# A minibinder on the strands of ribosomal protein bS6m

The surface this binder covers is a set of β-strands, with loops and a helix at its margins. It belongs to the small ribosomal subunit protein bS6m of Phaeosphaeria nodorum, and it mixes nonpolar patches with polar and positively charged side chains. The binder is a helical protein of 80 residues. All structures and binding effects described here are computed, not measured.

Target sequence: MLYEMIGVVRPGRLSEVKEIAKTAGNIILSQQGVVRGYSNWGTFLLPKPAKKLQSTHHYGHHFIMRFDASARAQHALRRTMSLDPRLIRYSVVKMGEKFEHIKDVPGVAKFR

Starting binder: MSLEEARKKIRKLYDEFKKNKNPGKKDYKKLYKAFKKLAKKALKDNGFEEDEGNSEDDSAELLMLLLFPDFLKITQKIGQ

Backbone model:
């Protein structure tokens, strides 16, 4: 099943974004899923400030992971992502068999 | 409303918005609210699993970005 995860990471340290993205991908791979790719959108102003724990954030580093996984695998991903204090917001969306325009979403930047 | 329908409506709204040659901050905020409303309806209509720690508003904003990534450019205009 095709999913997309969007993560909004606290800004300031690119290593945190890379680590979170690597952890997310490793969870999918460990559950015999496939990571199709990442998009690194970068740091952008949030439409409204977002509170995580006791910190309010006005900016967030946005990244996308596109993947194929079982429902169990994507639940495992959600569980780990919900526990990371560096991740301001995230969402996992089933894009799957009924959303044919996934390629129209520009995932432009390669992440090194 | 399906994800595909929501995406098509978002694109239509953006195409109409682009006809405004001199949009201001209020115009961008109006567009943002319209996008969010569509995303909220799509979330509700598709029975998506809730993301732990997100409000419905938070999840709608993230879906909006997945459906229309150029919204990040709109966000910058709202914040200026």
């Amino acid at each position: 099943m095709l999913y997309e995860m969007i993560g909004v990471v606290r800004p300031g340290r690119l290593s945190e974004v890379k680590e979170i993205a690597k952890t997310a991908g490793n969870i999918i791979l460990s559950q015999q899923g496939v990571v199709r790719g990442y998009s690194n959108w970068g740091t952008f102003l949030l439409p409204k400030p977002a509170k995580k724990l006791q910190s309010t954030h006005h900016y967030g580093h946005h990244f996308i992971m596109r993947f194929d996984a079982s429902a169990r695998a994507q639940h495992a991903l959600r569980r780990t992502m919900s526990l990371d204090p560096r991740l301001i917001r995230y969402s996992v969306v089933k894009m799957g068999e009924k959303f044919e325009h996934i390629k129209d979403v520009p995932g432009v930047a390669k992440f090194r | 409303m399906s994800l595909e329908e929501a995406r098509k409506k978002i694109r239509k709204l953006y195409d109409e918005f682009k006809k405004n040659k001199n949009p201001g901050k209020k115009d961008y905020k109006k567009l943002y609210k319209a996008f969010k409303k569509l995303a909220k309806k799509a979330l509700k209509d598709n029975g998506f699993e809730e993301d732990e720690g997100n409000s419905e508003d938070d999840s709608a904003e993230l879906l909006m970005l997945l459906l229309f990534p150029d919204f990040l450019k709109i966000t910058q205009k709202i914040g200026q």

In the starting model, the binder's third helix lays L62, L63, L65 and L66 across the strands, around target I6 and V93. The acidic loop before it reaches target R78 and Y90. The fourth helix runs from target W41 to P47, and the first meets target M95 and F99.

Each step makes one or more swaps in the parent sequence, the best binder so far. Swaps always refer to binder residues.

## The acidic loop and the third helix

Step 1 combines E49->S, E50->L and L62->V. The predicted hold on the target is far looser. In the parent sequence, E49 forms a salt bridge with target R78, E50 grazes that arginine, and L62 rests against target I6, R89, Y90 and S91. The variant cannot be placed reliably, so its contacts are unknown. Both the loss of negative charge and the shortened leucine are plausible causes.

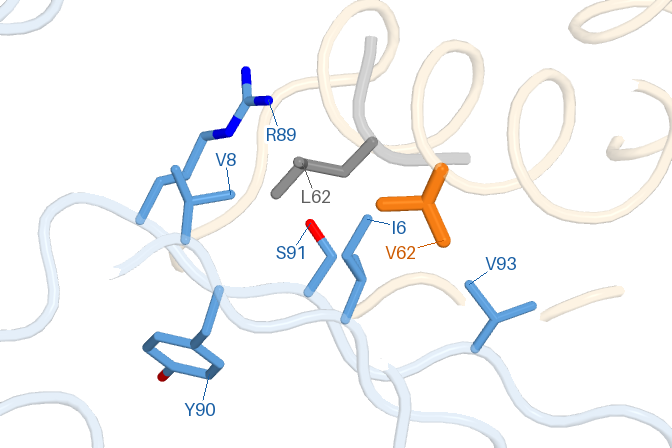
Binder L62->V, with the old side chain gray, the new one orange, and target residues including I6, R89, Y90 and S91 blue. Only one of the repeated predictions is pictured each time, with dashes for its possible hydrogen bonds; the text follows the consensus of the predictions, so the two can differ.

Step 2 tries E52->P, and its computed effect on binding is neutral. The loop glutamate hydrogen-bonds to target S82 and, through its backbone, to target Y90, whereas proline only brushes them. Binder N54 gains a hydrogen bond to target S91, and binder Q76 meets target L45, which may offset the loss. The swap is not kept.

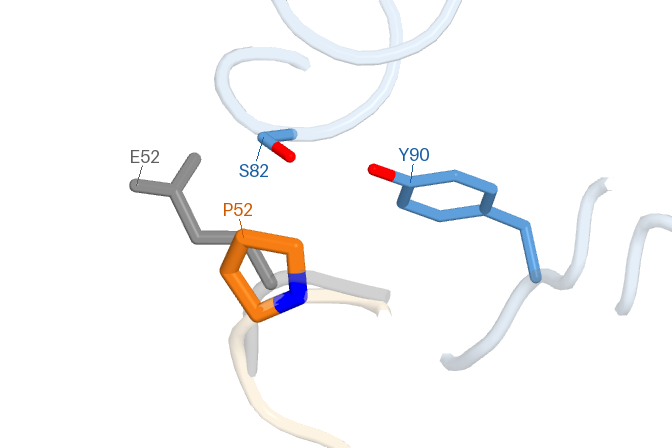
Binder E52->P beside target S82 and Y90.

Step 3 makes E61->A, which the model says likely has no effect on binding. This third-helix glutamate only skims target P47 and K48, and alanine still skims P47, so there seems to be little to lose. The parent sequence stays.

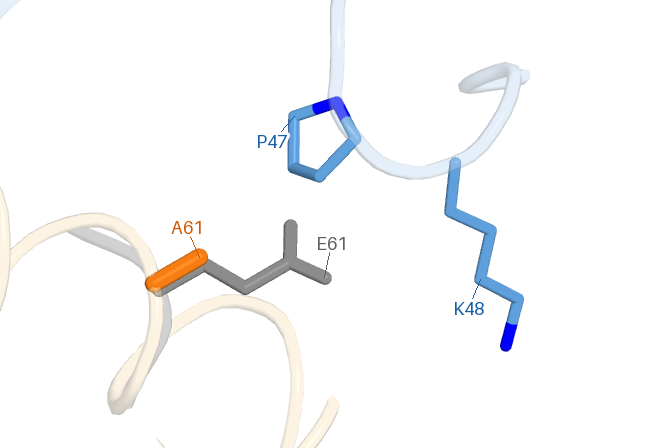
Binder E61->A beside target P47 and K48.

Step 4 brings R11->Y, L67->V and Q76->Y. The modelled hold is much looser, with no dependable bound arrangement. Beforehand, binder L67 leans on target F99, binder Q76 lightly touches target F44 and L45, and binder R11 has no steady partner. The shorter valine may fall short of F99, but either tyrosine could also be responsible.

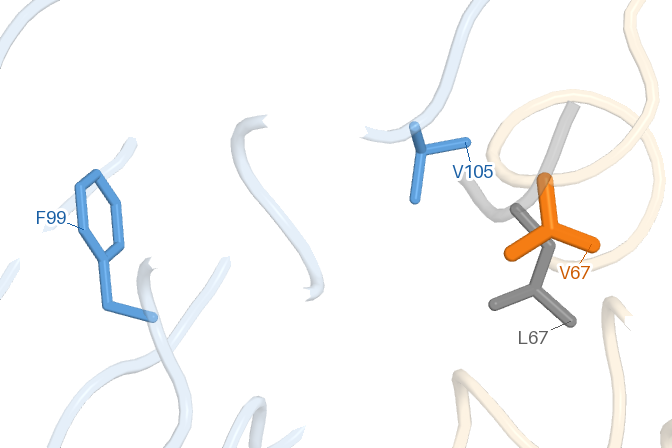
Binder L67->V beside target F99 and V105.

Step 5 combines E49->H, E61->F and L62->W. Their predicted effect is strongly detrimental, and the binder's position becomes uncertain. The acid facing target R78 is gone, and tryptophan may be too large for the leucine's place against target I6 and S91. The blame cannot be divided among these swaps.

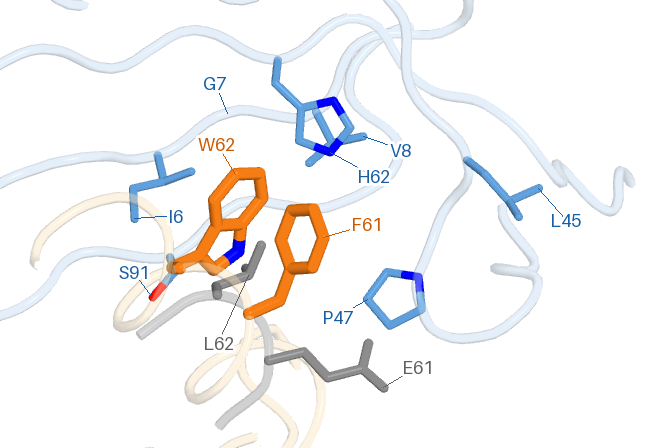
Binder L62->W and E61->F near target I6, V8, P47 and S91.

Step 6 makes E49->M alone, and by the model's account it likely diminishes binding. Glutamate hydrogen-bonds to target Q74 and H75 and pairs with target R78. Methionine lies against Q74 and R78 without those polar bonds. Nearby, binder D51 loses its salt bridge to target R78 and its hydrogen bond to target S91, and replaces binder E52 as a partner of target S82. The charge at binder position 49 may therefore help organize the whole loop.

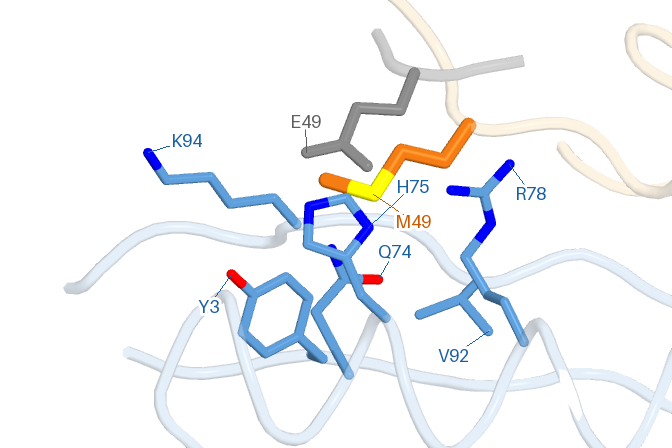
Binder E49->M beside target Q74, H75 and R78.

## The first helix and the margins of the site

Step 7 tries L3->Y, and the predicted hold is looser. In the first helix, leucine nestles against target M95 and F99. Tyrosine keeps M95 but leaves F99, reaching target V93 and hydrogen-bonding to the backbone of target K94. Among other rearrangements, binder F48 loses target V93 while binder L43 gains it. The new hydrogen bond apparently does not repay the disturbed packing.

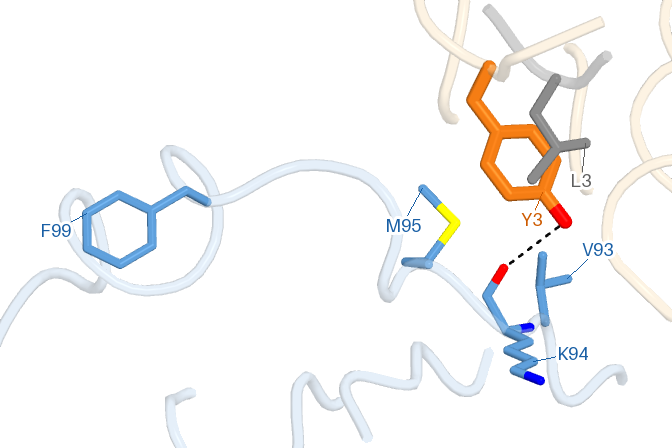
Binder L3->Y among target V93, K94, M95 and F99.

Step 8 joins L3->W, P69->A and G79->L, with a sharply detrimental effect on computed binding. Like tyrosine, tryptophan reaches target V93 and the K94 backbone, here leaving both M95 and F99. In the fourth helix, alanine loses the proline's contacts with target W41 and V105, while the new leucine meets target L45 and P47. The whole binder shifts, and no single swap can be held responsible.

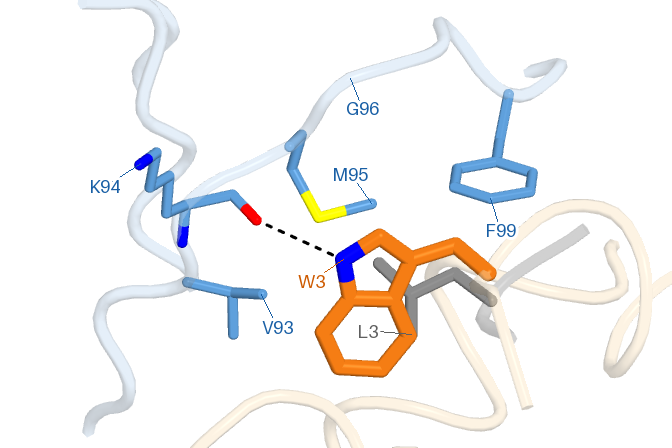
Binder L3->W among target V93, K94, M95 and F99.

Step 9 combines L3->W with R11->N and E49->W. The model suggests that they greatly diminish binding, and it offers no trustworthy complex. The swaps remove both the leucine beside target M95 and F99 and the glutamate paired with target R78, so the costs seen at these positions in steps 6 and 7 may be adding up.

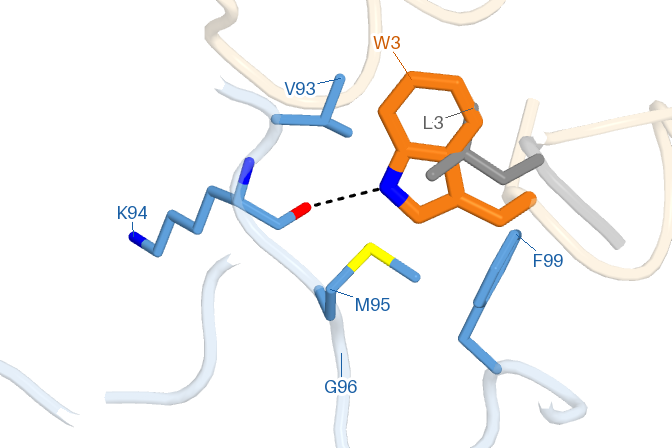
Binder L3->W with target V93 through G96 and F99.

Step 10 makes R11->K, E49->D and L72->R. The expected hold is looser. Binder position 11 still has no steady contact. Aspartate preserves the salt bridge to target R78 but, being shorter, apparently cannot reach target Q74 and H75. In the fourth helix, arginine keeps the leucine's contacts with target W41 and F44 and loses target H62. Lost hydrogen bonds, or a charge on this largely nonpolar patch, could explain the decline.

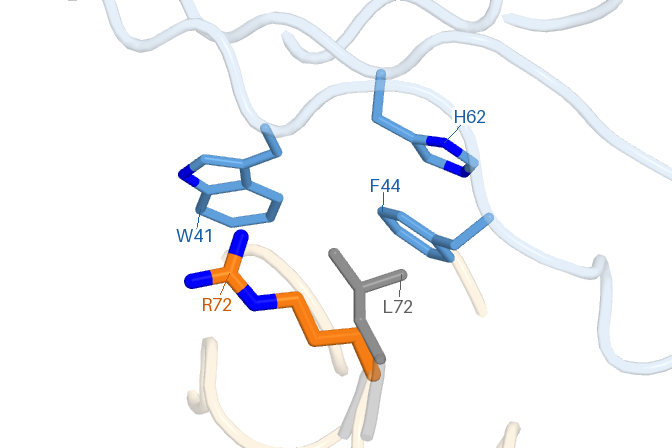
Binder L72->R beside target W41, F44 and H62.

Step 11 introduces E50->D, L63->V and T75->A, and the modelled effect is detrimental. Binder position 50 remains on the fringe of target R78. Valine only grazes target V93, where leucine sits snugly, and alanine keeps target P47 but gives up L46. Polar bonds from binder E52 to target S82 and from binder D57 to target K48 also disappear. Every swap shortens a side chain, and the small losses may accumulate.

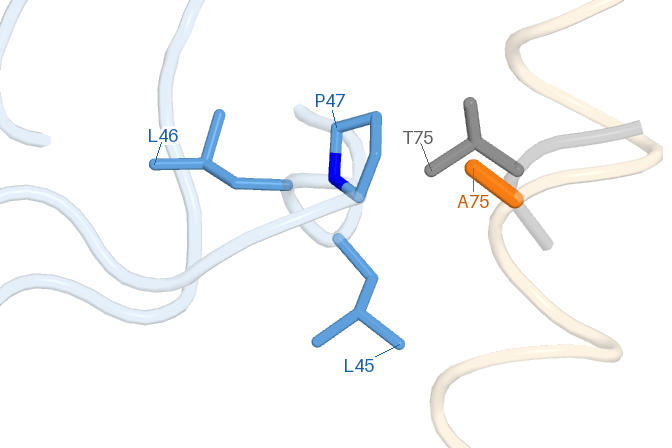
Binder T75->A beside target L45, L46 and P47.

Step 12 makes P69->T, which according to the model likely diminishes binding severely. Proline sits against target W41 and V105, while the threonine variant has no reliable placement. A proline ring offers a compact nonpolar surface and restrains the backbone near the start of a helix. Either role may matter here.

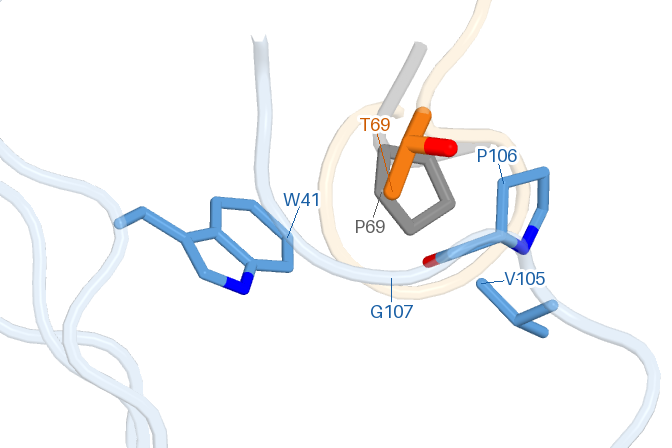
Binder P69->T near target W41, V105 and P106.

Step 13 tries L3->I, R11->Q and D57->E, and the computed hold is looser. Isoleucine retains target M95 and F99, and binder position 11 still lacks a steady partner. The longer acid at binder position 57 loses the salt bridge to target K48. Contacts also shuffle elsewhere, with binder Y32 leaving target P47 and binder F48 leaving target V93. Keeping a side chain's chemical class does not guarantee keeping its geometry. The parent sequence is still the starting binder.

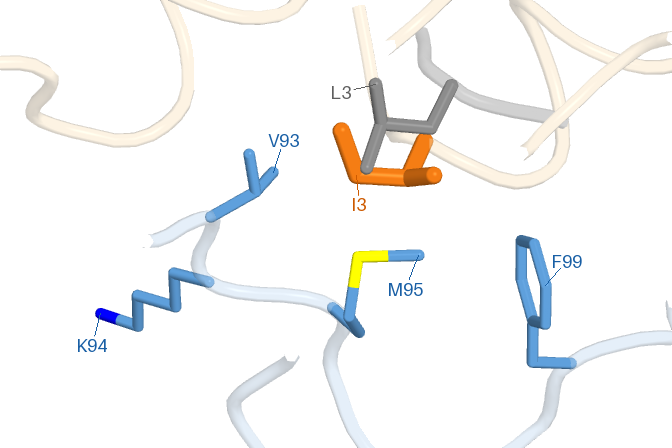
Binder L3->I among target V93, K94, M95 and F99.

## The fourth helix and the central strands

Step 14 combines E52->P, T75->I and G79->K. Their predicted effect on binding is favorable. As in step 2, proline gives up the hydrogen bonds to target S82 and Y90, while binder N54 gains one to target S91. Isoleucine contacts target P47, though no longer L46. Where glycine hardly reaches target L45, lysine lies along it and hydrogen-bonds to the backbone of target P47.

Lysine's long hydrocarbon stem and polar tip suit a loop that offers both nonpolar side chains and exposed backbone. Since E52->P alone is predicted to be neutral, the gain probably involves the fourth-helix swaps, though neither is isolated. All three enter the parent sequence.

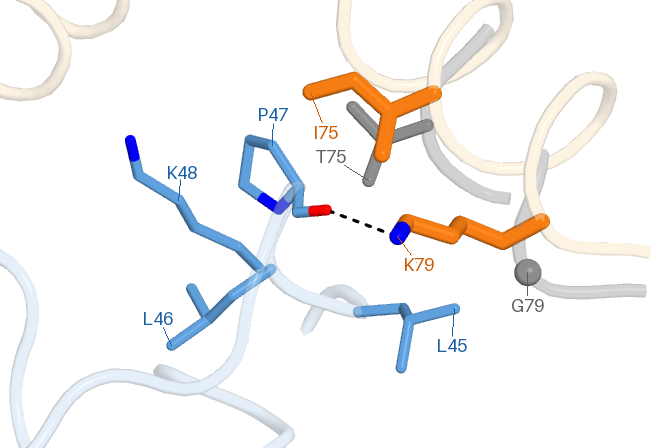
Binder T75->I and G79->K along target L45, L46, P47 and K48.

Step 15 makes L66->W, and the model indicates that it likely diminishes binding by a wide margin. This third-helix leucine fits among target I6, I64 and V93. No credible complex emerges with tryptophan, whose rigid double ring is probably too bulky to let the helix settle on the strands.

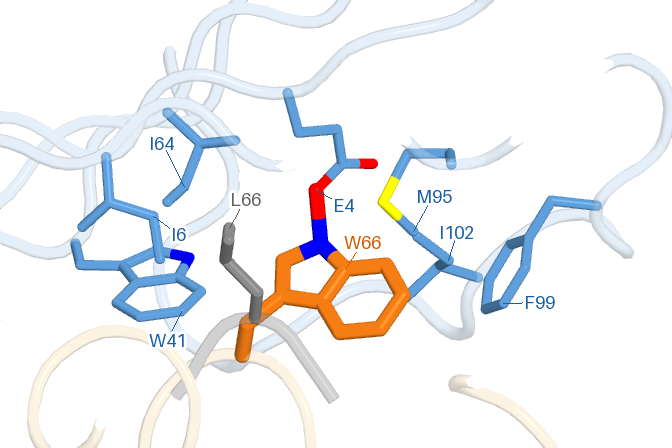
Binder L66->W near target I6, W41, I64 and M95.

Step 16 tries P69->L. The predicted hold is far looser, and the binder's placement is again uncertain. In the current parent sequence, proline touches target W41, I102 and K103. Leucine is also nonpolar, yet it fares badly, as threonine does. This suggests that the position depends on proline's shape or backbone restraint.

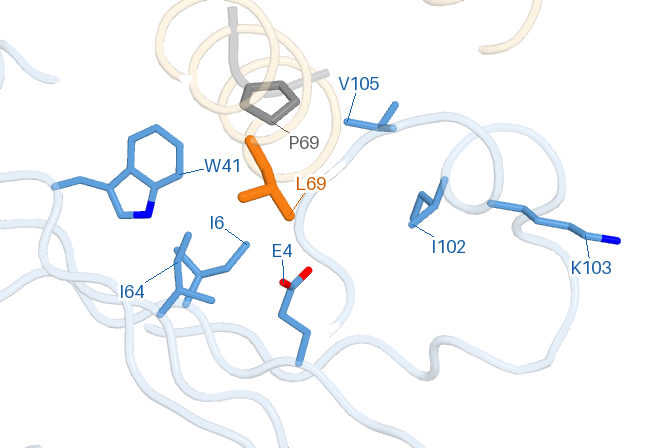
Binder P69->L near target W41, I102, K103 and V105.

Step 17 makes F71->L, and the computed effect is favorable. Neither side chain at this fourth-helix position touches the target steadily, so direct contacts do not explain the result. Elsewhere, binder D58 and E61 gain salt bridges to target K48. Perhaps the smaller residue lets the binder's helices settle differently. The swap joins the parent sequence.

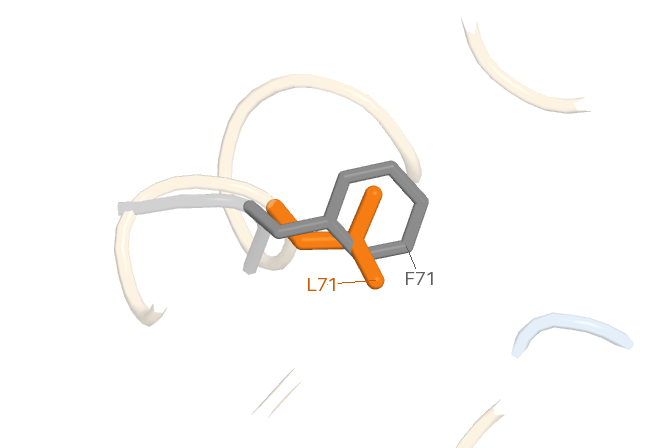
Binder F71->L, with no target residue close enough to draw.

Step 18 makes L62->N, which the model expects to diminish binding greatly. Leucine rests against target I6, Y90 and S91, whereas the asparagine variant cannot be positioned with confidence. The two side chains are broadly similar in shape, so the likely cost is burying a polar amide in place of a hydrocarbon. Leucine stays.

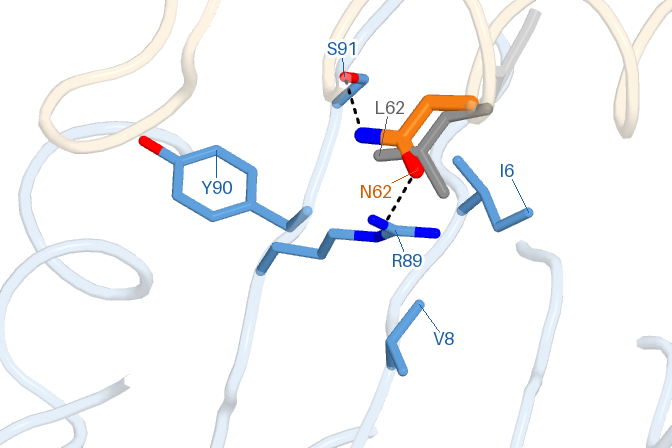
Binder L62->N among target I6, V8, R89, Y90 and S91.

## The interface as a whole

The best design is the one from step 17, carrying E52->P, F71->L, T75->I and G79->K. It is predicted to bind far better than the starting binder, and its interface is modelled with confidence.

Final binder: MSLEEARKKIRKLYDEFKKNKNPGKKDYKKLYKAFKKLAKKALKDNGFEEDPGNSEDDSAELLMLLLFPDLLKIIQKIKQ

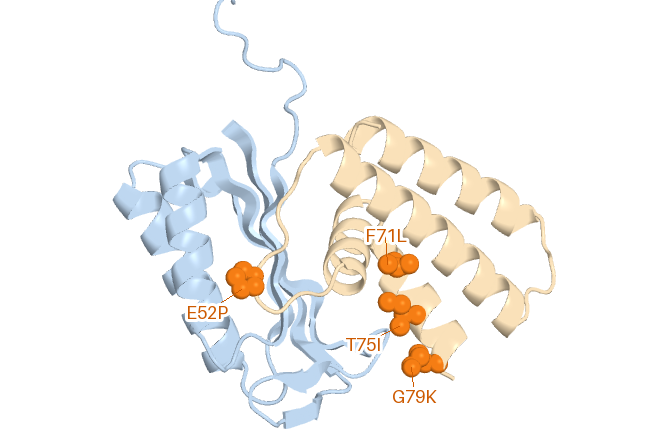
The final complex, with the target pale blue, the binder pale orange, and side chains that differ from the start as orange spheres.

On the target's strands, the predictions favor medium-sized nonpolar side chains. Binder L62, L63, L65 and L66 cover the patch around target I6, I64 and V93, and a polar amide at binder position 62 or a bulky ring at 66 is strongly disfavored. Beside target W41, the predictions favor proline at binder position 69 over threonine or leucine, with binder L72 covering the neighboring aromatic patch. At binder position 3, near target M95, they prefer leucine to tyrosine.

Around this core, the favored design meets the target's positive charges with acids: binder D51 pairs with target R78, binder D58 with target K48 and R89, and binder E61 with target K48. Glutamate is also preferred to methionine at binder position 49, although it is not among the main contacts of the final complex.

At the target loop bearing P47, the predictions favor binder I75 and K79, tested only together and alongside P52. They also favor leucine over phenylalanine at binder position 71, so a residue with no steady target contact can still be worth changing.